Interviewer: What is the target, and where is the site?

Designer: The target comes from TorS, a hybrid sensory histidine kinase of Gammaproteobacteria. The site is a largely hydrophobic, helical surface with charged residues around it. Every structure and outcome here is computed from models of the complex, not measured.

Interviewer: The target sequence is: MEAFRANVRKLNRHREDLAEQVRSQTAELHALVLEHRQARAEAEKANEAKSTFLAAMSHEIRTPLYGILGTVQLLADKPLMANYRDDLQAINDSGESLLAILNDILDYSAIEVGGTNVSISEEPFEPRQLLNSALHLMHSRVQGGAHRRL

The starting minibinder, with 63 residues and two helices, is: SIAKLRKFLKEIYRFLFKALKAVDEGDEDEPEELIEDLREAIEELAKALVEFLREVFEEDEEE

Folding the sequences together gives this model.
């Protein structure tokens, strides 16, 4: 009877030791999982901020690009430029390709929401009035540079 | 890098406004140089945009 009770106490002590080991390892695993979740959440926030910034910058580039394309179109209508219409068309095609890249960036970022937009209007393209408004707005922000090349 | 793009945009606007004014006044002597400068401006802007995108999306890659 004494030996049986001694074995039962021994078994219970081993069970308690195992339970404590499991509890300790489980707590350690929970801390690691929580740390991993926090690191993942921070990485996702950083990636979202990068995408939002990229979308905002794409909008800022699109407005002046519309101004450029409008100016090319107005130049193509001038009699002095009649011999250069094919060249102006090639410039327009390059600008349209750049515009397509910017639109792809906006689609890629997937974070473009009205609340994070730069307050840049994307209204329909009316040659003279839209160009003058866009150039006037951008001209008030631009200081003169000496470079003839960009 | 974003400051570089904004500087390019400002220079493009100044150039375009000056060119349009000169053409409107009939004072353009060398339209070929104007056209070439416009082409280069768009291409340089596109290159700068591509390089900016690489910096944003490839900052984790080893160079």
């Amino acid at each position: 009877m004494e030996a049986f009770r001694a074995n039962v106490r021994k078994l219970n002590r081993h069970r308690e030791d195992l339970a404590e080991q499991v509890r300790s390892q489980t707590a350690e695993l929970h801390a690691l999982v929580l740390e991993h979740r926090q690191a993942r959440a921070e990485a996702e926030k950083a990636n979202e901020a990068k995408s939002t910034f990229l979308a905002a910058m794409s909008h800022e580039i699109r407005t002046p690009l519309y101004g450029i394309l409008g100016t090319v179109q107005l130049l193509a209508d001038k009699p002095l430029m009649a011999n250069y219409r094919d060249d102006l068309q090639a410039i327009n095609d390059s600008g349209e390709s750049l515009l397509a890249i910017l639109n792809d960036i906006l689609d890629y970022s997937a974070i473009e929401v009205g609340g994070t937009n730069v307050s840049i209007s994307e209204e329909p393209f009316e040659p003279r009035q839209l160009l003058n408004s866009a150039l006037h707005l951008m001209h008030s922000r631009v200081q003169g540079g000496a470079h003839r090349r960009l | 890098s974003i400051a570089k793009l904004r500087k390019f945009l400002k220079e493009i606007y100044r150039f375009l406004f000056k060119a349009l004014k000169a053409v409107d006044e009939g004072d353009e002597d060398e339209p070929e140089e104007l056209i070439e400068d416009l082409r280069e401006a768009i291409e340089e802007l596109a290159k700068a945009l591509v390089e900016f995108l690489r910096e944003v999306f490839e900052e984790d890659e080893e160079e």

The binder's L38, on helix 2, touches target I91. What does L38F do to affinity?

Designer: Predicted affinity stays about level, so leucine remains. The ring reaches target I68, T71, V72 and L75 as well as I91, but more contact need not mean a better design.

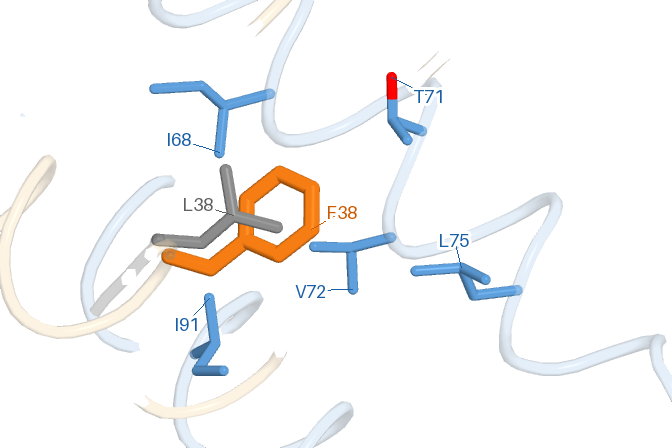
L38F, with the old side chain gray, the new one orange, and target I68, T71, V72, L75 and I91 blue. Only one of the repeated predictions is pictured each time, with dashes for its possible hydrogen bonds; some don't hold up in repeat predictions, and the text doesn't count them.

Interviewer: On binder helix 1, V23 meets target L75 and K78. Is V23A an upgrade?

Designer: More of a predicted sidegrade, and it isn't kept. Alanine holds K78 but loses L75, suggesting that contact is dispensable here.

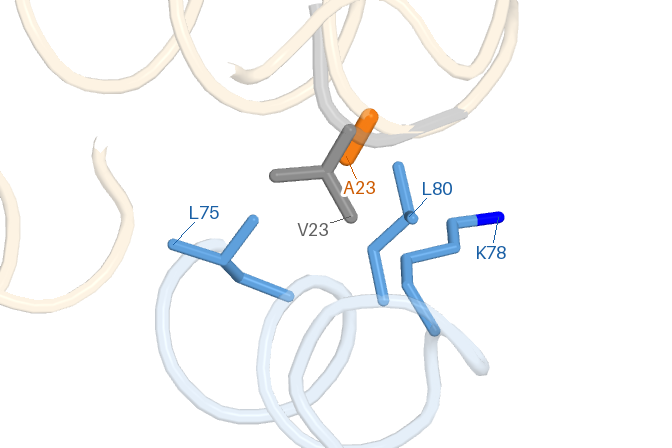
V23A beside target L75, K78 and L80.

Interviewer: Binder I35, on helix 2, nestles among target M81, Y84, D87 and I91. How does I35M compare with the working design?

Designer: It falls short in the predictions and has no reliable placement, so isoleucine stays. This patch may prefer a compact, branched side chain to a flexible one.

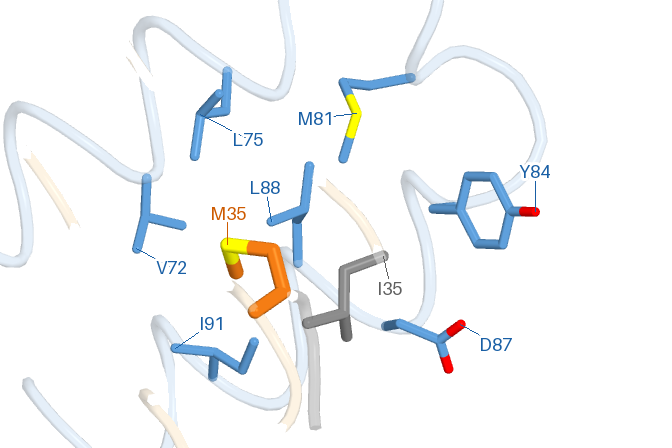
I35M overlaid on the earlier pose, near target M81, Y84, D87 and I91.

Interviewer: Binder Y13 touches target P64. V56 rests on target K50 and hydrogen-bonds to it through the backbone, while E59 grazes it. Before I order Y13F, V56L and E59M together, do they hurt binding?

Designer: They're predicted to be essentially neutral, and none carries forward. F13 keeps P64, L56 adds target L54 but loses the hydrogen bond, and M59 has no lasting contact. Gains and losses may cancel.

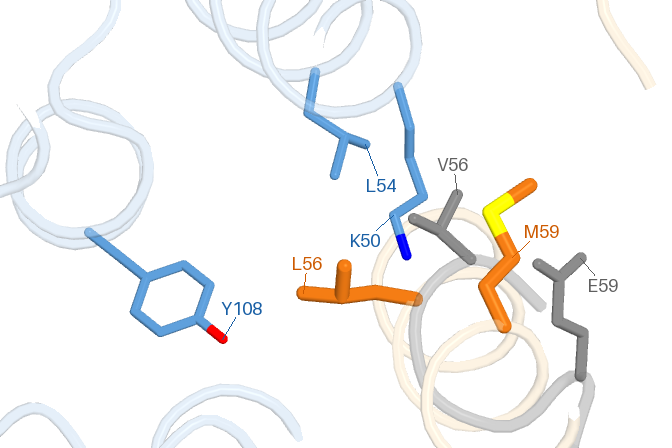
V56L and E59M with target K50, L54 and Y108.

Interviewer: Binder Y13, on helix 1, still leans on target P64. Does Y13Q damage the interface?

Designer: No, it's predicted to benefit binding, and it enters the working design. Glutamine only brushes P64, while binder V56 picks up target F53. Those contacts don't readily explain the gain.

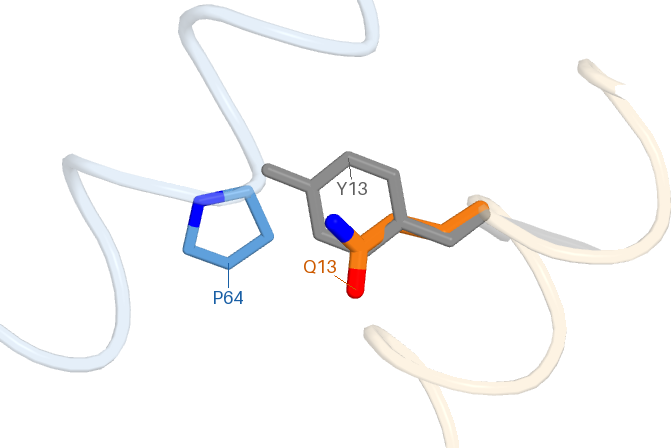
Y13Q beside target P64.

Interviewer: On binder helix 2, L34 touches target L75, and L45 touches target L65 and L98. Should I expect L34F with L45Y to boost binding?

Designer: No, expect a steep decline, with no dependable pose. Both leucines stay. Aromatic bulk or a buried hydroxyl may disturb the hydrophobic packing, but neither change is isolated.

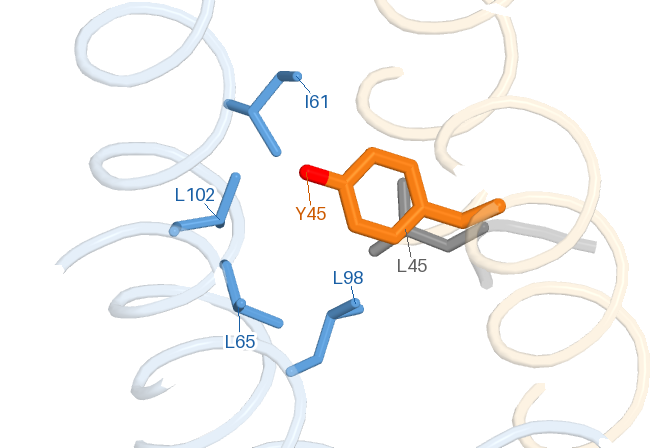
L45Y overlaid on the earlier pose, among target I61, L65, L98 and L102.

Interviewer: Binder L16 contacts target I68 and T71, D24 forms a salt bridge with target K78, and F52 lies against target F53, L54 and M57. What do L16I, D24N and F52R do to affinity?

Designer: They sharply reduce predicted affinity, leave the placement uncertain and are dropped. Putting charge on a greasy patch could contribute, as could losing the salt bridge or reshaping L16.

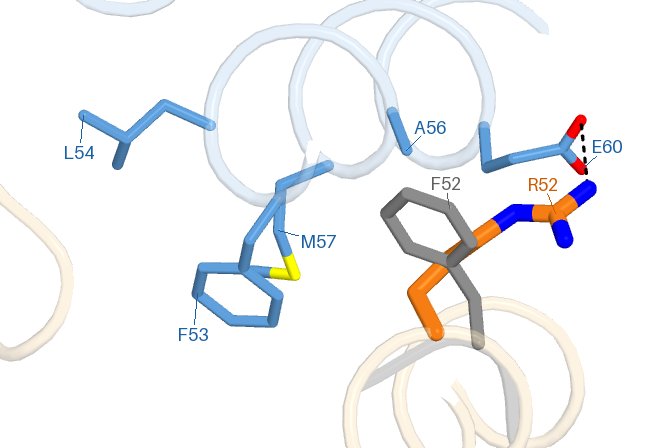
F52R near target F53, L54 and M57.

Interviewer: Binder L20 meets target T71 and L74, and L53 meets target I105 and L131. Is L20D with L53A an upgrade?

Designer: No, a predicted downgrade without a trustworthy pose, so neither stays. One puts charge at a nonpolar contact and the other shortens a hydrophobic side chain; either might be responsible.

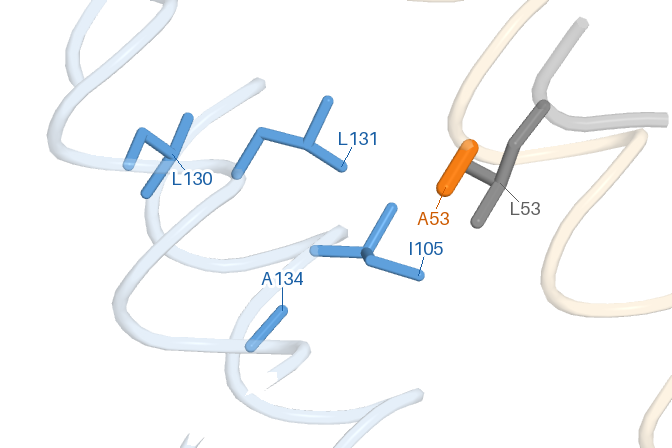
L53A with target I105, L130, L131 and A134.

Interviewer: At opposite ends of binder helix 2, P31 touches target M81 and Y84, while E61 has no consistent partner. How does P31V with E61F compare?

Designer: It outperforms the working design in the predictions and replaces it. V31 keeps both contacts, and F61 reaches target R128 and L131. Extra hydrophobic coverage may help, though the credit belongs to the pair.

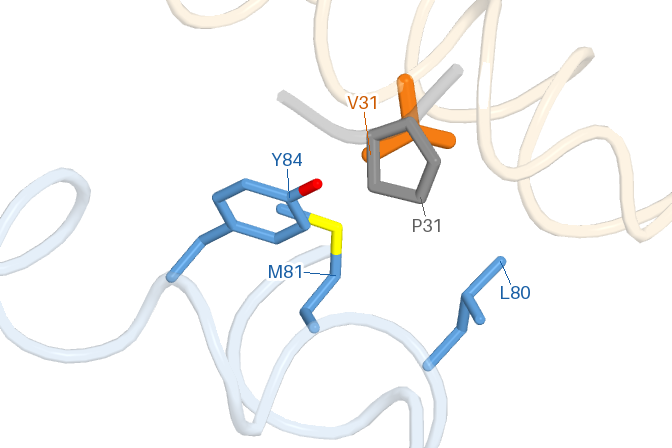
P31V beside target L80, M81 and Y84.

Interviewer: Binder L53 now sits against target I105 and L130. Before I order L53H, does it hurt binding?

Designer: It's essentially neutral in the model, and leucine stays. Histidine retains I105 but loses L130, and the binder shifts, perhaps accommodating the more polar ring.

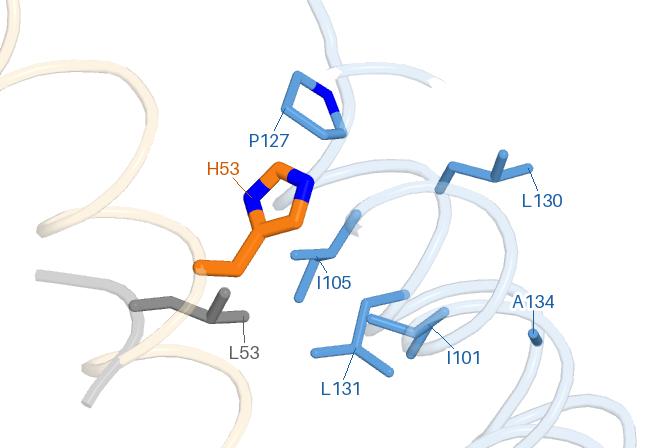
L53H among target I101, I105, L130 and L131.

Interviewer: Binder F52, on helix 2, currently touches target L54. Does F52V damage the interface?

Designer: No, binding is expected to hold, though the change isn't adopted. Valine touches target M57 instead, so a smaller hydrophobic residue seems sufficient.

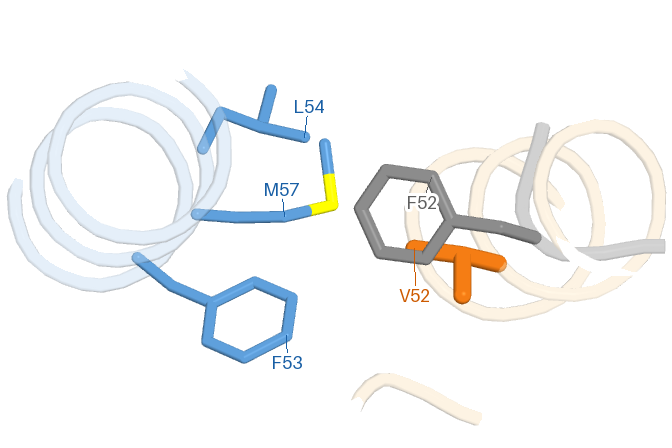
F52V with target F53, L54 and M57.

Interviewer: Binder R6 forms a salt bridge with target E60, Q13 skims target P64 and I68, and E28 touches target L80. Should R6F, Q13Y and E28V boost binding?

Designer: Expect little difference; the working design stands. F6 swaps the bridge for packing against target M57, E60 and I61, Y13 meets target G67 and I68, and V28 keeps L80. Since glutamine beats tyrosine in the earlier round, the other changes might offset its loss.

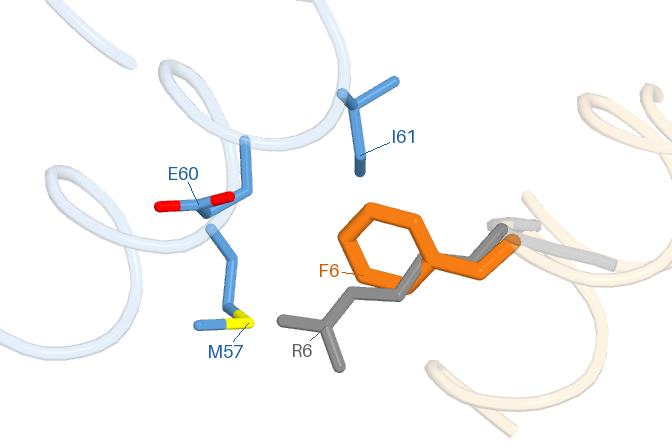
R6F beside target M57, E60 and I61.

Interviewer: Binder F17, on helix 1, touches target T71. What does F17Y do to affinity?

Designer: It leaves predicted affinity about where it is, and isn't kept. Tyrosine finds no stable partner, suggesting the T71 contact matters little here.

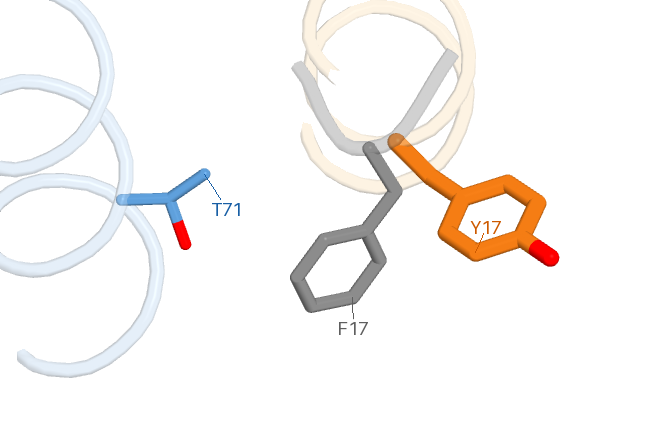
F17Y near target T71.

Interviewer: Binder I42, midway along helix 2, rests on target I91. Is I42M an upgrade?

Designer: Yes, a predicted upgrade, and it joins the working design. Methionine keeps I91 and reaches target S94. Its longer, flexible chain may fit this spot better, although the same swap fares worse at binder position 35.

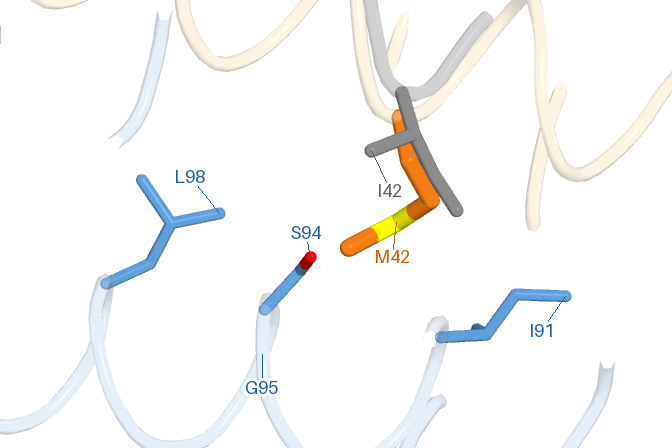
I42M with target I91, S94, G95 and L98.

Interviewer: Binder L9 touches target I61, L16 covers target I68, T71 and V72, and L49 meets target I101. How does a variant with L9E, L16I and L49F compare?

Designer: It falls far short in predicted binding and is set aside. E9 touches target P64 instead, I16 loses V72, and F49 adds target I61, L98 and L102. Charge on a hydrophobic face or crowding could be costly. L16I appears in both this round and an earlier poor one, but never alone.

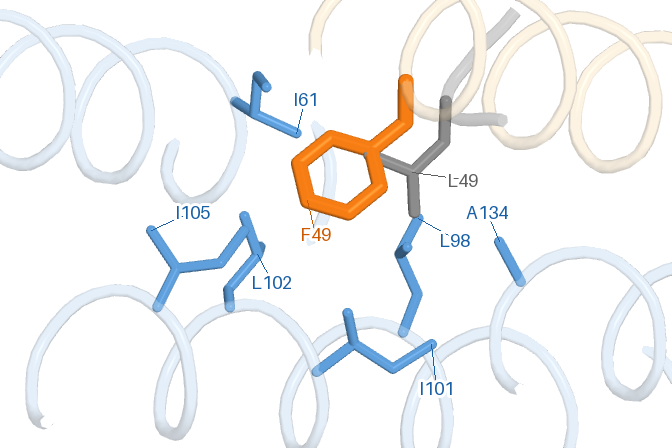
L49F among target I61, L98, I101 and L102.

Interviewer: Binder L5 grazes target I61, F57 contacts target K50, L54, Y108 and P127, and D60 also meets P127. Before I order L5K, F57M and D60E, do they hurt?

Designer: Yes, predicted binding suffers badly, with no convincing pose, so none is kept. Losing the well-surrounded ring or placing lysine near I61 might explain it, but the effects can't be separated.

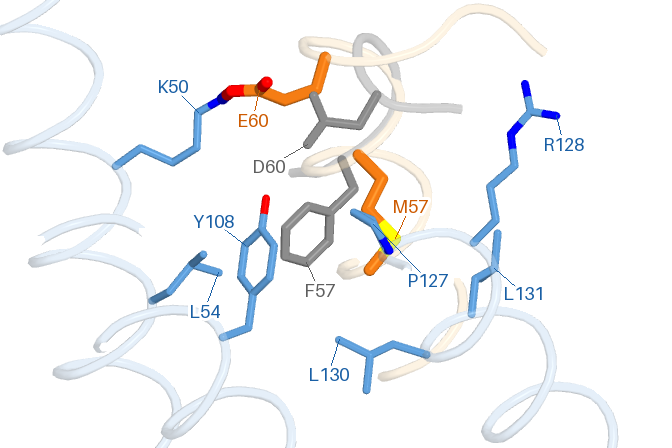
F57M and D60E near target K50, L54, Y108 and P127.

Interviewer: Binder I2 touches target M57 and I61, E32 lies against target Y84, and R39 brushes target I91 and R141. Do I2V, E32D and R39L damage the interface?

Designer: No, they're expected to benefit binding, and all carry forward. V2 keeps only M57, D32 adds a hydrogen bond to Y84, and L39 settles against target D87 and I91. The shorter acid may align better, and leucine may cover more nonpolar surface, but no change earns individual credit.

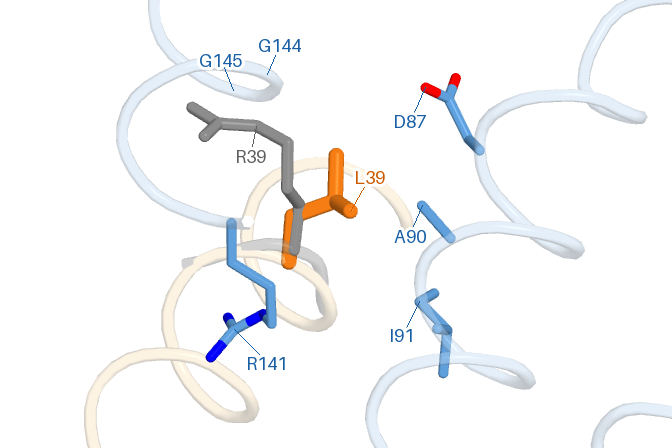
R39L with target D87, A90, I91 and R141.

Interviewer: Which design comes out best overall?

Designer: That one, carrying I2V, Y13Q, P31V, E32D, R39L, I42M and E61F. It's predicted to bind far better than the start, with a confidently modelled interface.

Its sequence is: SVAKLRKFLKEIQRFLFKALKAVDEGDEDEVDELIEDLLEAMEELAKALVEFLREVFEEDFEE

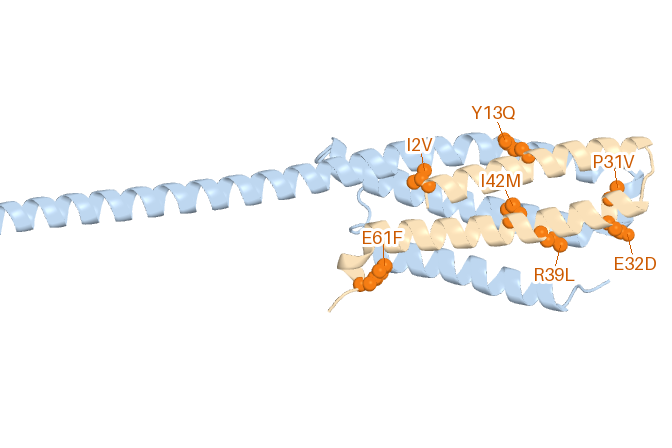
The final complex, with the target pale blue, the binder pale orange, and side chains that differ from the start as orange spheres.

Interviewer: What does this target want from a binder?

Designer: The predictions favor a long hydrophobic face across both helices. On helix 1, leucines 5, 9, 16 and 20 follow the target from I61 to L75. On helix 2, branched I35 and flexible M42 suit the stretch from target M81 to S94, while leucines 45 and 49 meet target L98 and I101. Aromatic F57 and F61 cover the area around target P127.

Glutamine is favored at binder position 13. Other polar residues have specific partners: binder R6, D24, D32 and E59 pair with target E60, K78, Y84 and K50, respectively. Binder positions 17, 23, 38, 52 and 53 each tolerate a substitution.

The predictions argue against methionine at 35 and, on evidence from combined changes only, against new charges at 5, 9, 20 or 52, larger rings at 34, 45 or 49, and giving up the ring at 57. They appear to favor side chains that fit the local surface over those that simply touch more of it.